# A minibinder against an Adhaeribacter response regulator

The target is a response regulator from Adhaeribacter, possibly a single domain of the protein: MPMIPQVFIIDDDEMSCYLTRFMLKLQQAASDIVTYFDAEEALKAIETGLEQGNLPNLILLDLNMPHLDGWEFLDALAPLEEKLTNKLKIFILTSSVDPYDEERSRAYSLVSGFLPKPLSAETANLFKQQFGVNNNE

The starting design is a 76-residue helical minibinder: DEEEEVEEKKEKLKKMFVEFAKDNGKFDKLSDEEIERIMEYYDPVFKEIAKYFDDDDNWDDLKELFRAFVKVWKRK

The site centres on a target helix that presents M15, Y18, L19, F22, M23 and L26, a greasy strip bordered by the charges of E14 and K25. Beside it, the loop residues P118 and S120 lead into another helix carrying A121 and E122. All structures and effects described here come from comparing computer predictions, and none is measured.

Each step changes the current lead and is judged against it. At the outset that is the starting design, which cannot be placed reliably on the target, so its residues have no assignable contacts.

## Binder helices 2 and 3 and the loop between them

Step 1 makes Y52H in helix 2 and A68E in helix 3, shrinking an aromatic ring and replacing a methyl group with an acid. The pair is predicted to weaken binding, and the placement stays uncertain. Both changes add polarity, which may suit a greasy site poorly.

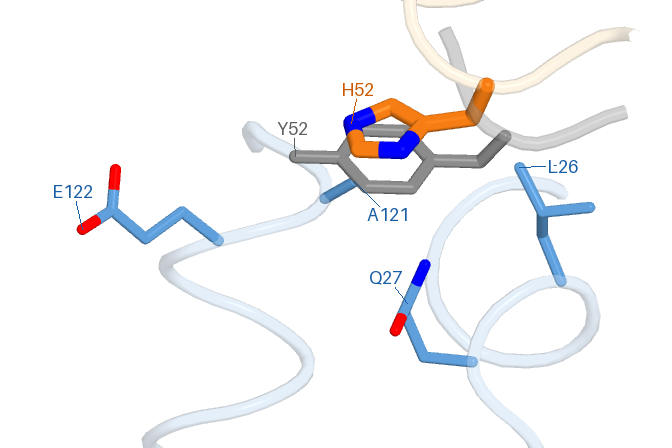
Binder change Y52H near target L26, Q27, A121 and E122, with the old side chain in gray, the new one in orange and target residues in blue. Only one of the repeated predictions is pictured each time, with dashes for its possible hydrogen bonds; only those that persist from model to model count as bonds in the text.

Step 2 combines V45T in helix 2 with L65Y in helix 3. Each brings a hydroxyl to a hydrocarbon position, and the tyrosine adds a rigid ring. The modelled interaction gets weaker. Burying a hydroxyl without a partner is costly, though there is no dependable complex in which to check that explanation.

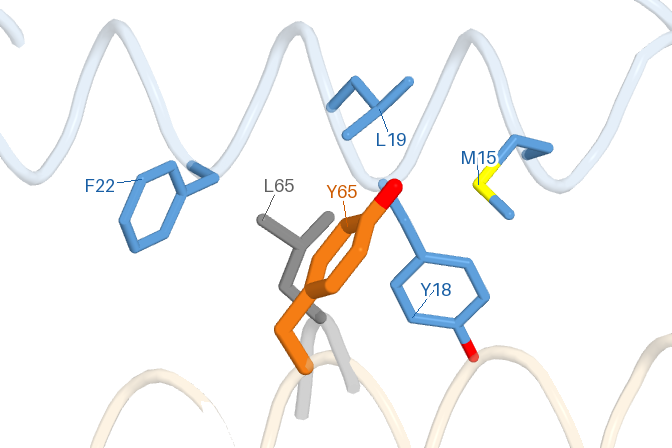
L65Y beside target M15, Y18, L19 and F22.

In step 3, F53T removes a ring from the loop after helix 2, while V72R puts a long cation on helix 3. Predicted binding is about the same, and the starting design remains the current lead. With the binder still unsettled, this says little about what either position tolerates.

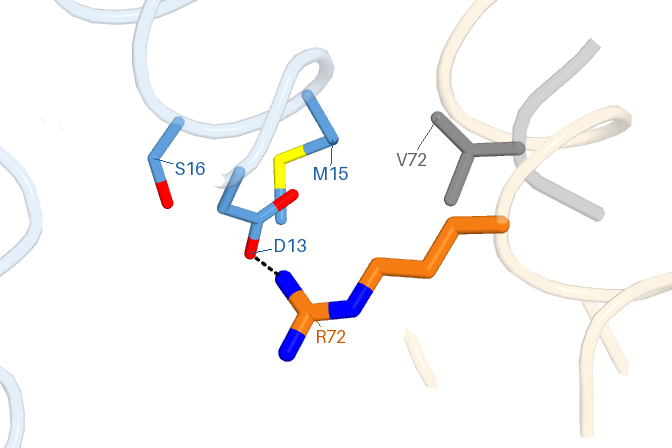
V72R with target D13, M15 and S16.

Step 4 pairs F53V with L65F, taking a ring out of the loop and adding one to helix 3. This variant is predicted to bind worse and finds no definite position. The overall chemistry hardly shifts, so shape is the likelier issue, at either position or both.

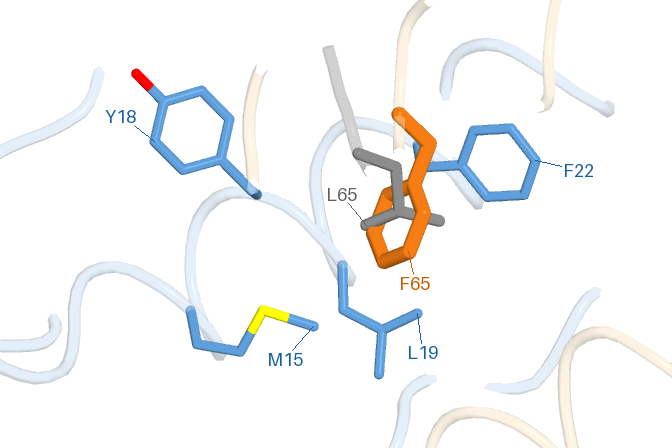
L65F alongside target M15, Y18, L19 and F22.

Step 5 stays within helix 3, reversing a charge with E64K and adding a hydroxyl with F69Y. Together they are predicted to weaken binding. No trustworthy contacts emerge to separate the two effects.

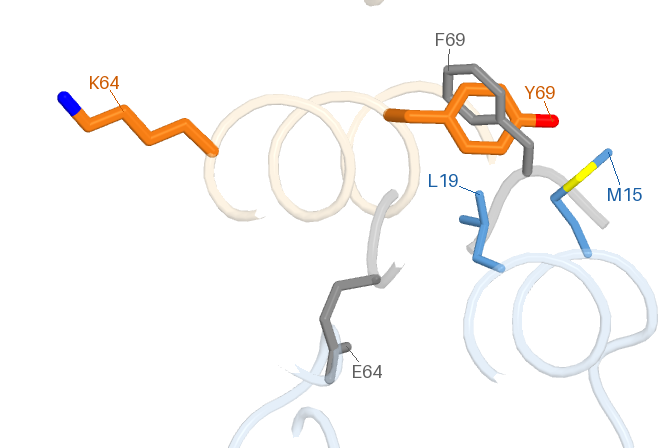
F69Y and E64K near target M15 and L19, with the old binder superimposed on the new pose.

Step 6 is conservative: I49V shortens a helix 2 side chain by one carbon, and L65M swaps a branched chain for a flexible one. The modelled interaction weakens, again without a clear docking arrangement. Keeping these positions hydrophobic may not be enough if their exact shapes matter.

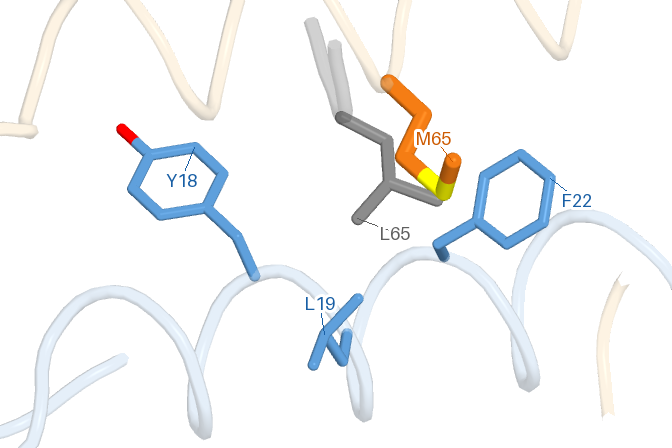
L65M next to target Y18, L19 and F22.

Step 7 tries I49T with K71G, making one position smaller and more polar and stripping the side chain from the other. The result is predicted to bind worse. Contacts remain undefined, but glycine tends to destabilize helices and could be costly wherever it faces.

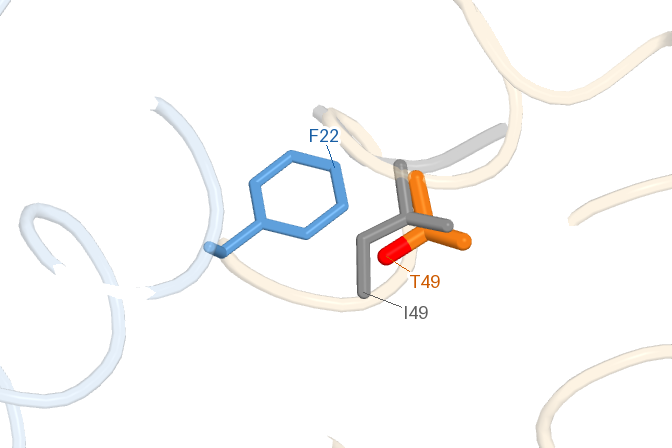
I49T near target F22, with the old binder overlaid on the new pose.

Step 8 alters charged residues, with E48R in helix 2 and R75K at the end of helix 3. The modelled interaction gets weaker, and the binder's position is still unresolved. The charge reversal is the bigger chemical change, but the pairing prevents assigning it the loss.

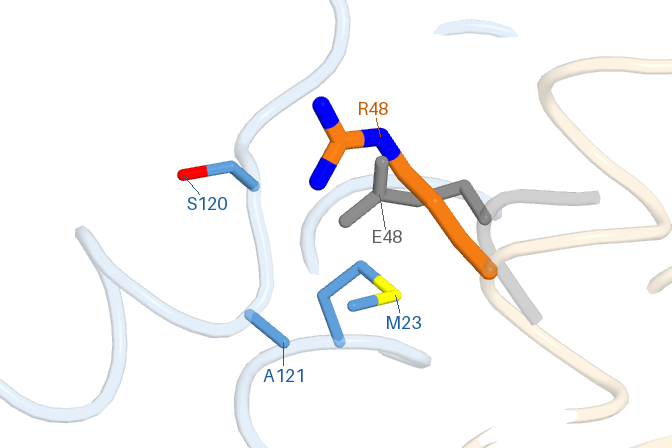
E48R with target M23, S120 and A121.

## The length of binder helix 3

Step 9 introduces L65P and A68V about a turn apart. They are predicted to weaken binding, with no reliable fit to inspect. Proline lacks the backbone NH that a helix needs, and valine is a poorer helix former than alanine, so distortion of helix 3 is plausible.

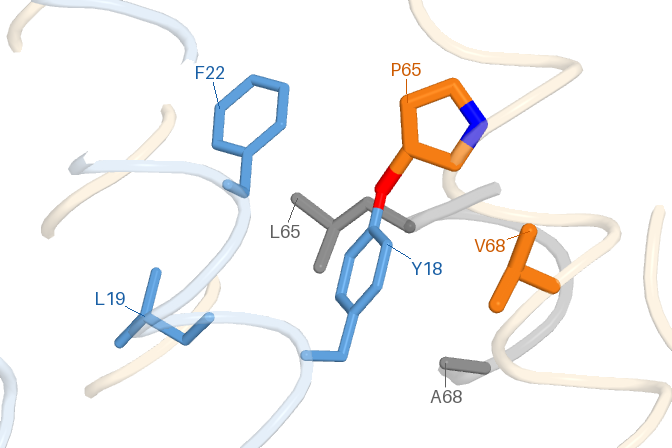
L65P and A68V beside target Y18, L19 and F22.

Step 10 enlarges two neighbours on the same helix through A68W and K71R. This design is predicted to bind worse, so the starting sequence stays the current lead. Tryptophan demands far more room than alanine, although the uncertain placement leaves crowding a conjecture.

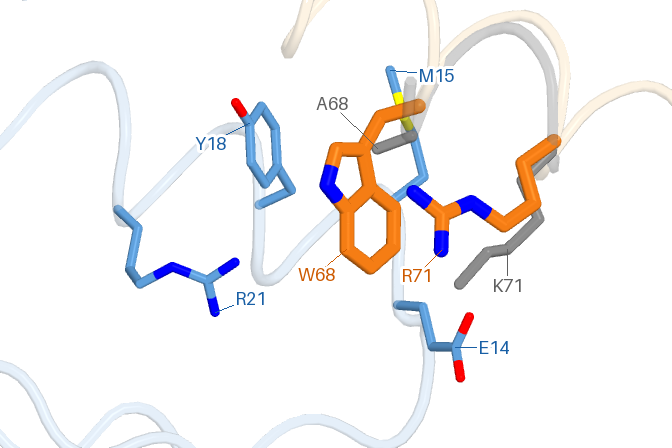
A68W and K71R with target E14, M15, Y18 and R21.

Step 11 makes N58T in the loop before helix 3 and D61L early in that helix. Neither old residue has a known partner. The modelled interaction gets stronger, and this variant becomes the current lead.

The binder now takes up a defined position. T58 touches the target's L26, while L61 rests against F22, K25 and L26. Leucine probably supplies a greasy surface where aspartate would have to shed water and bury its charge, though threonine may share the credit. Further along, the binder's L65, F69 and V72 follow the target helix, with I49 and Y52 contributing from helix 2.

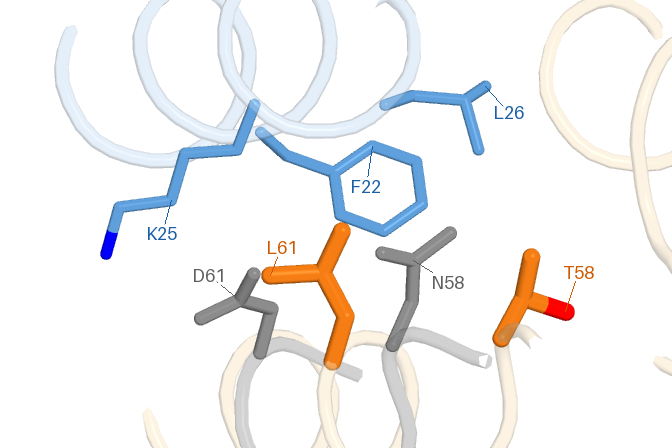
D61L and N58T next to target F22, K25 and L26.

## The target strip from M15 to L26

Step 12 combines I49M and V72Y. In the current lead, I49 touches the target's F22, and V72 sits against E14, M15 and Y18. The changes are predicted to weaken binding, and the defined placement is lost. Tyrosine may be too large for the space valine occupies, or methionine may match F22 less well than isoleucine does.

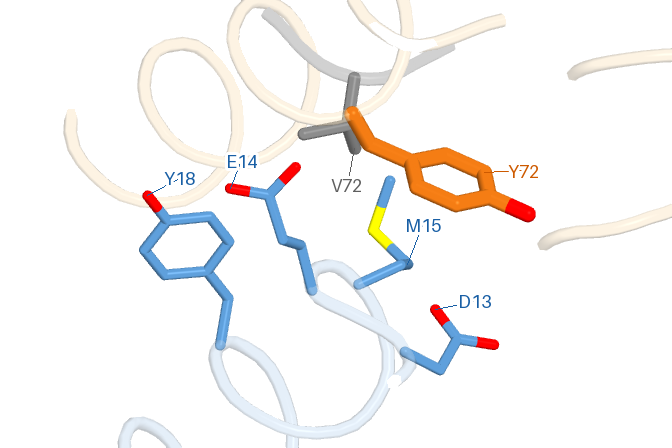
V72Y near target D13, E14, M15 and Y18, with the variant superimposed on the earlier design's pose.

Step 13 makes Y52L and L61F. Y52 lies against the target's L26 and A121, and L61 covers F22, K25 and L26. The variant is predicted to bind worse and no longer docks convincingly. Both new residues are hydrophobic, which suggests that the surface around L26 cares where the ring and the branched chain each go.

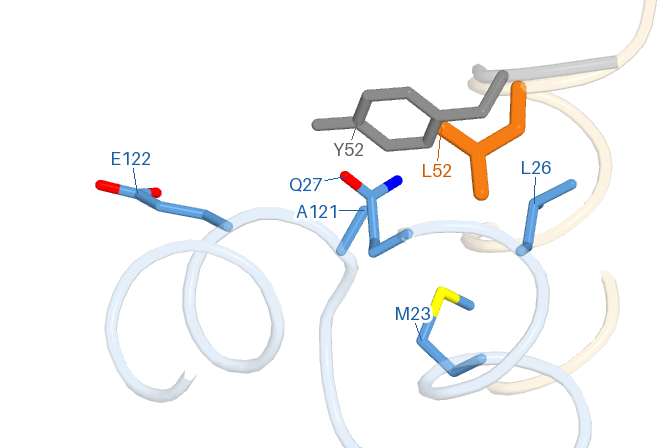
Y52L among target M23, L26, Q27, A121 and E122.

Step 14 changes two helix 2 residues, with I49F at the contact with target F22 and Y52R at the contact with L26 and A121. The modelled interaction gets weaker, and the binder's position becomes uncertain. A ring may crowd F22, while arginine brings charge to a nonpolar patch. Every replacement so far at 49 or 52 belongs to a losing pair, which makes a circumstantial case for isoleucine and tyrosine.

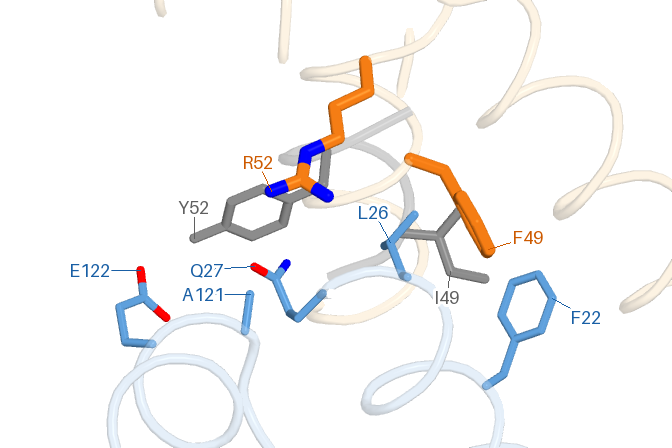
Y52R and I49F with target F22, L26, Q27, A121 and E122.

Step 15 tries L65F and F69E. L65 nestles against the target's Y18 and F22, and F69 leans on M15. This pair is predicted to weaken binding, leaving no dependable complex. Glutamate is an unlikely partner for methionine, and position 65 may need leucine's particular shape, since aromatic, flexible and helix-breaking replacements all appear in weaker designs.

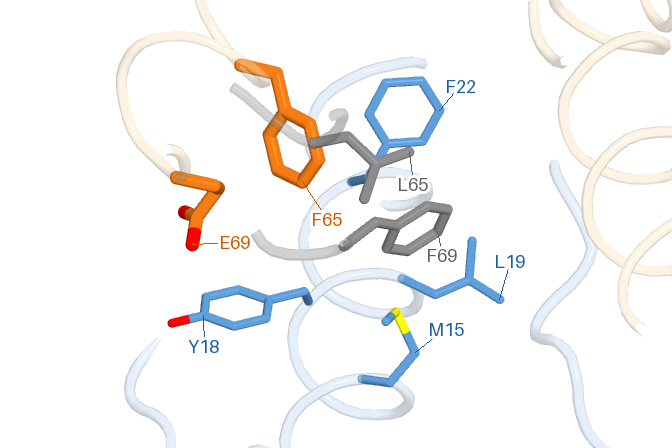
L65F and F69E beside target M15, Y18, L19 and F22, with the variant overlaid on the earlier design's pose.

## Around target E14, M15 and P118

Step 16 pairs F69V with R75K. F69 contacts the target's M15, whereas R75 has no consistent partner. The modelled interaction gets much stronger, and both changes pass into the current lead.

V69 keeps the M15 contact, and K75 lies against the target's E14 and forms a salt bridge with it. Elsewhere, binder E48 moves from target S120 to P118 and Y52 gains M23, while V45 leaves L19 and V72 leaves M15. These scattered differences suggest that the binder reseats, perhaps because a smaller residue at 69 eases its approach. Neither change is isolated, however. R75K also appears in the weaker design of step 8, so any benefit depends on the surrounding sequence.

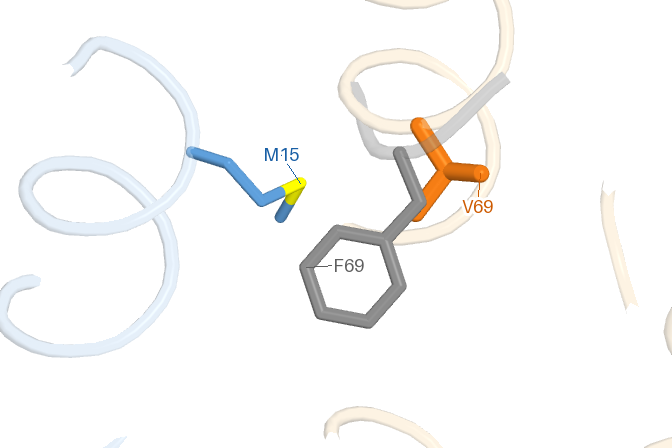
F69V beside target M15.

Step 17 makes F53V and V69M. The loop residue F53 has no persistent contact with the target, and V69 touches M15. The design is predicted to bind better and takes over as the current lead.

V53 now reaches the target's F22, M69 stays on M15, and binder L65 gains a contact with M15 too. Methionine's flexible chain may adapt to that surface more readily than a rigid ring or a short valine, and the smaller residue at 53 may let the loop settle against F22. F53V is also part of the weaker pair in step 4, but there it accompanies L65F in a binder with no settled position.

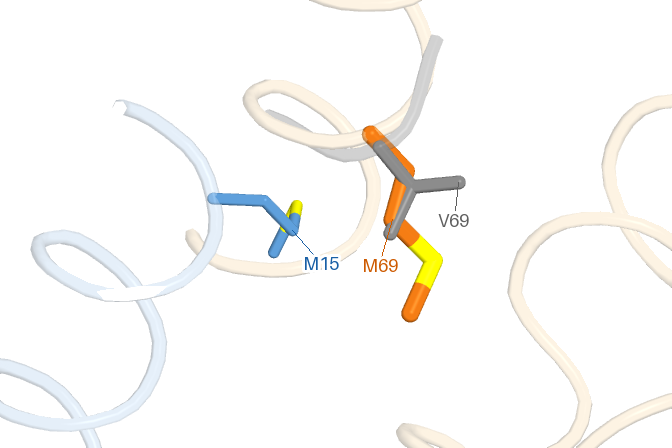
V69M next to target M15.

Step 18 replaces two acids through E48Y and E64Y. E48 touches the target's P118, and E64 forms a salt bridge with K25. The modelled interaction is essentially unchanged, so neither change is kept.

Y48 spreads across target L19, M23 and P118 and hydrogen-bonds to the backbone of L119. Y64 lies on Y18 and R21, and binder L65 picks up L19. Against these gains, the K25 salt bridge disappears, as does a hydrogen bond from binder Y52 to target E122. The added surface may simply offset the lost polar interactions.

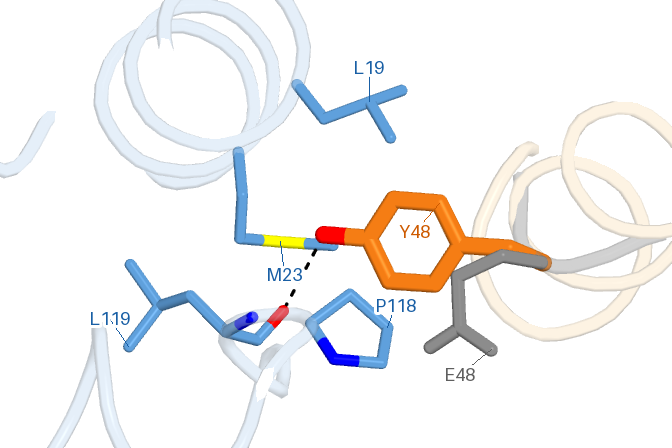
E48Y with target L19, M23, P118 and L119.

## The whole interface

The best design overall comes from step 17 and carries F53V, N58T, D61L, F69M and R75K relative to the start. It is predicted to bind far better than the starting design, in a confidently modelled complex.

Its sequence is: DEEEEVEEKKEKLKKMFVEFAKDNGKFDKLSDEEIERIMEYYDPVFKEIAKYVDDDDTWDLLKELFRAMVKVWKKK

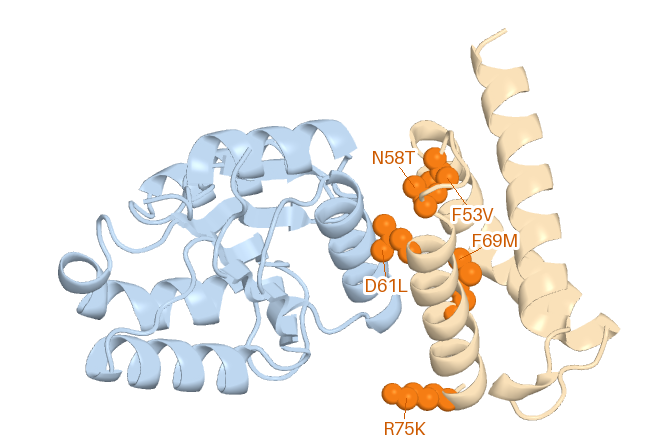
The whole final complex, with the target in pale blue, the binder in pale orange and side chains that differ from the start as orange spheres.

The predictions favor a binder that covers the target's greasy helix with closely fitted, mostly aliphatic side chains. Target F22 is the hub, surrounded by binder I49, V53, L61, L62 and L65, with L61 also reaching K25 and L26. Target M15 takes Y42, L65 and M69, and a non-aromatic hydrophobe at 69 features in both later gains. Target Y18 is met by L65 and the small A68 and V72.

At the edges, the favored design pairs binder E64 with target K25 and K75 with E14, and K71 hydrogen-bonds to Y18. Binder E48 rests on P118, while Y52 uses its ring against M23 and A121 and hydrogen-bonds to E122. Tyrosines at 48 and 64 together are tolerated without a predicted gain.

Because every step changes two residues, the cautions are inferences. The predictions discourage rings at binder positions 49, 61, 65, 68 and 72, acids at 61, 68 and 69, replacing Y52, and proline or glycine within helix 3. They favor matching side-chain shape along the greasy strip and keeping complementary charges at its rim.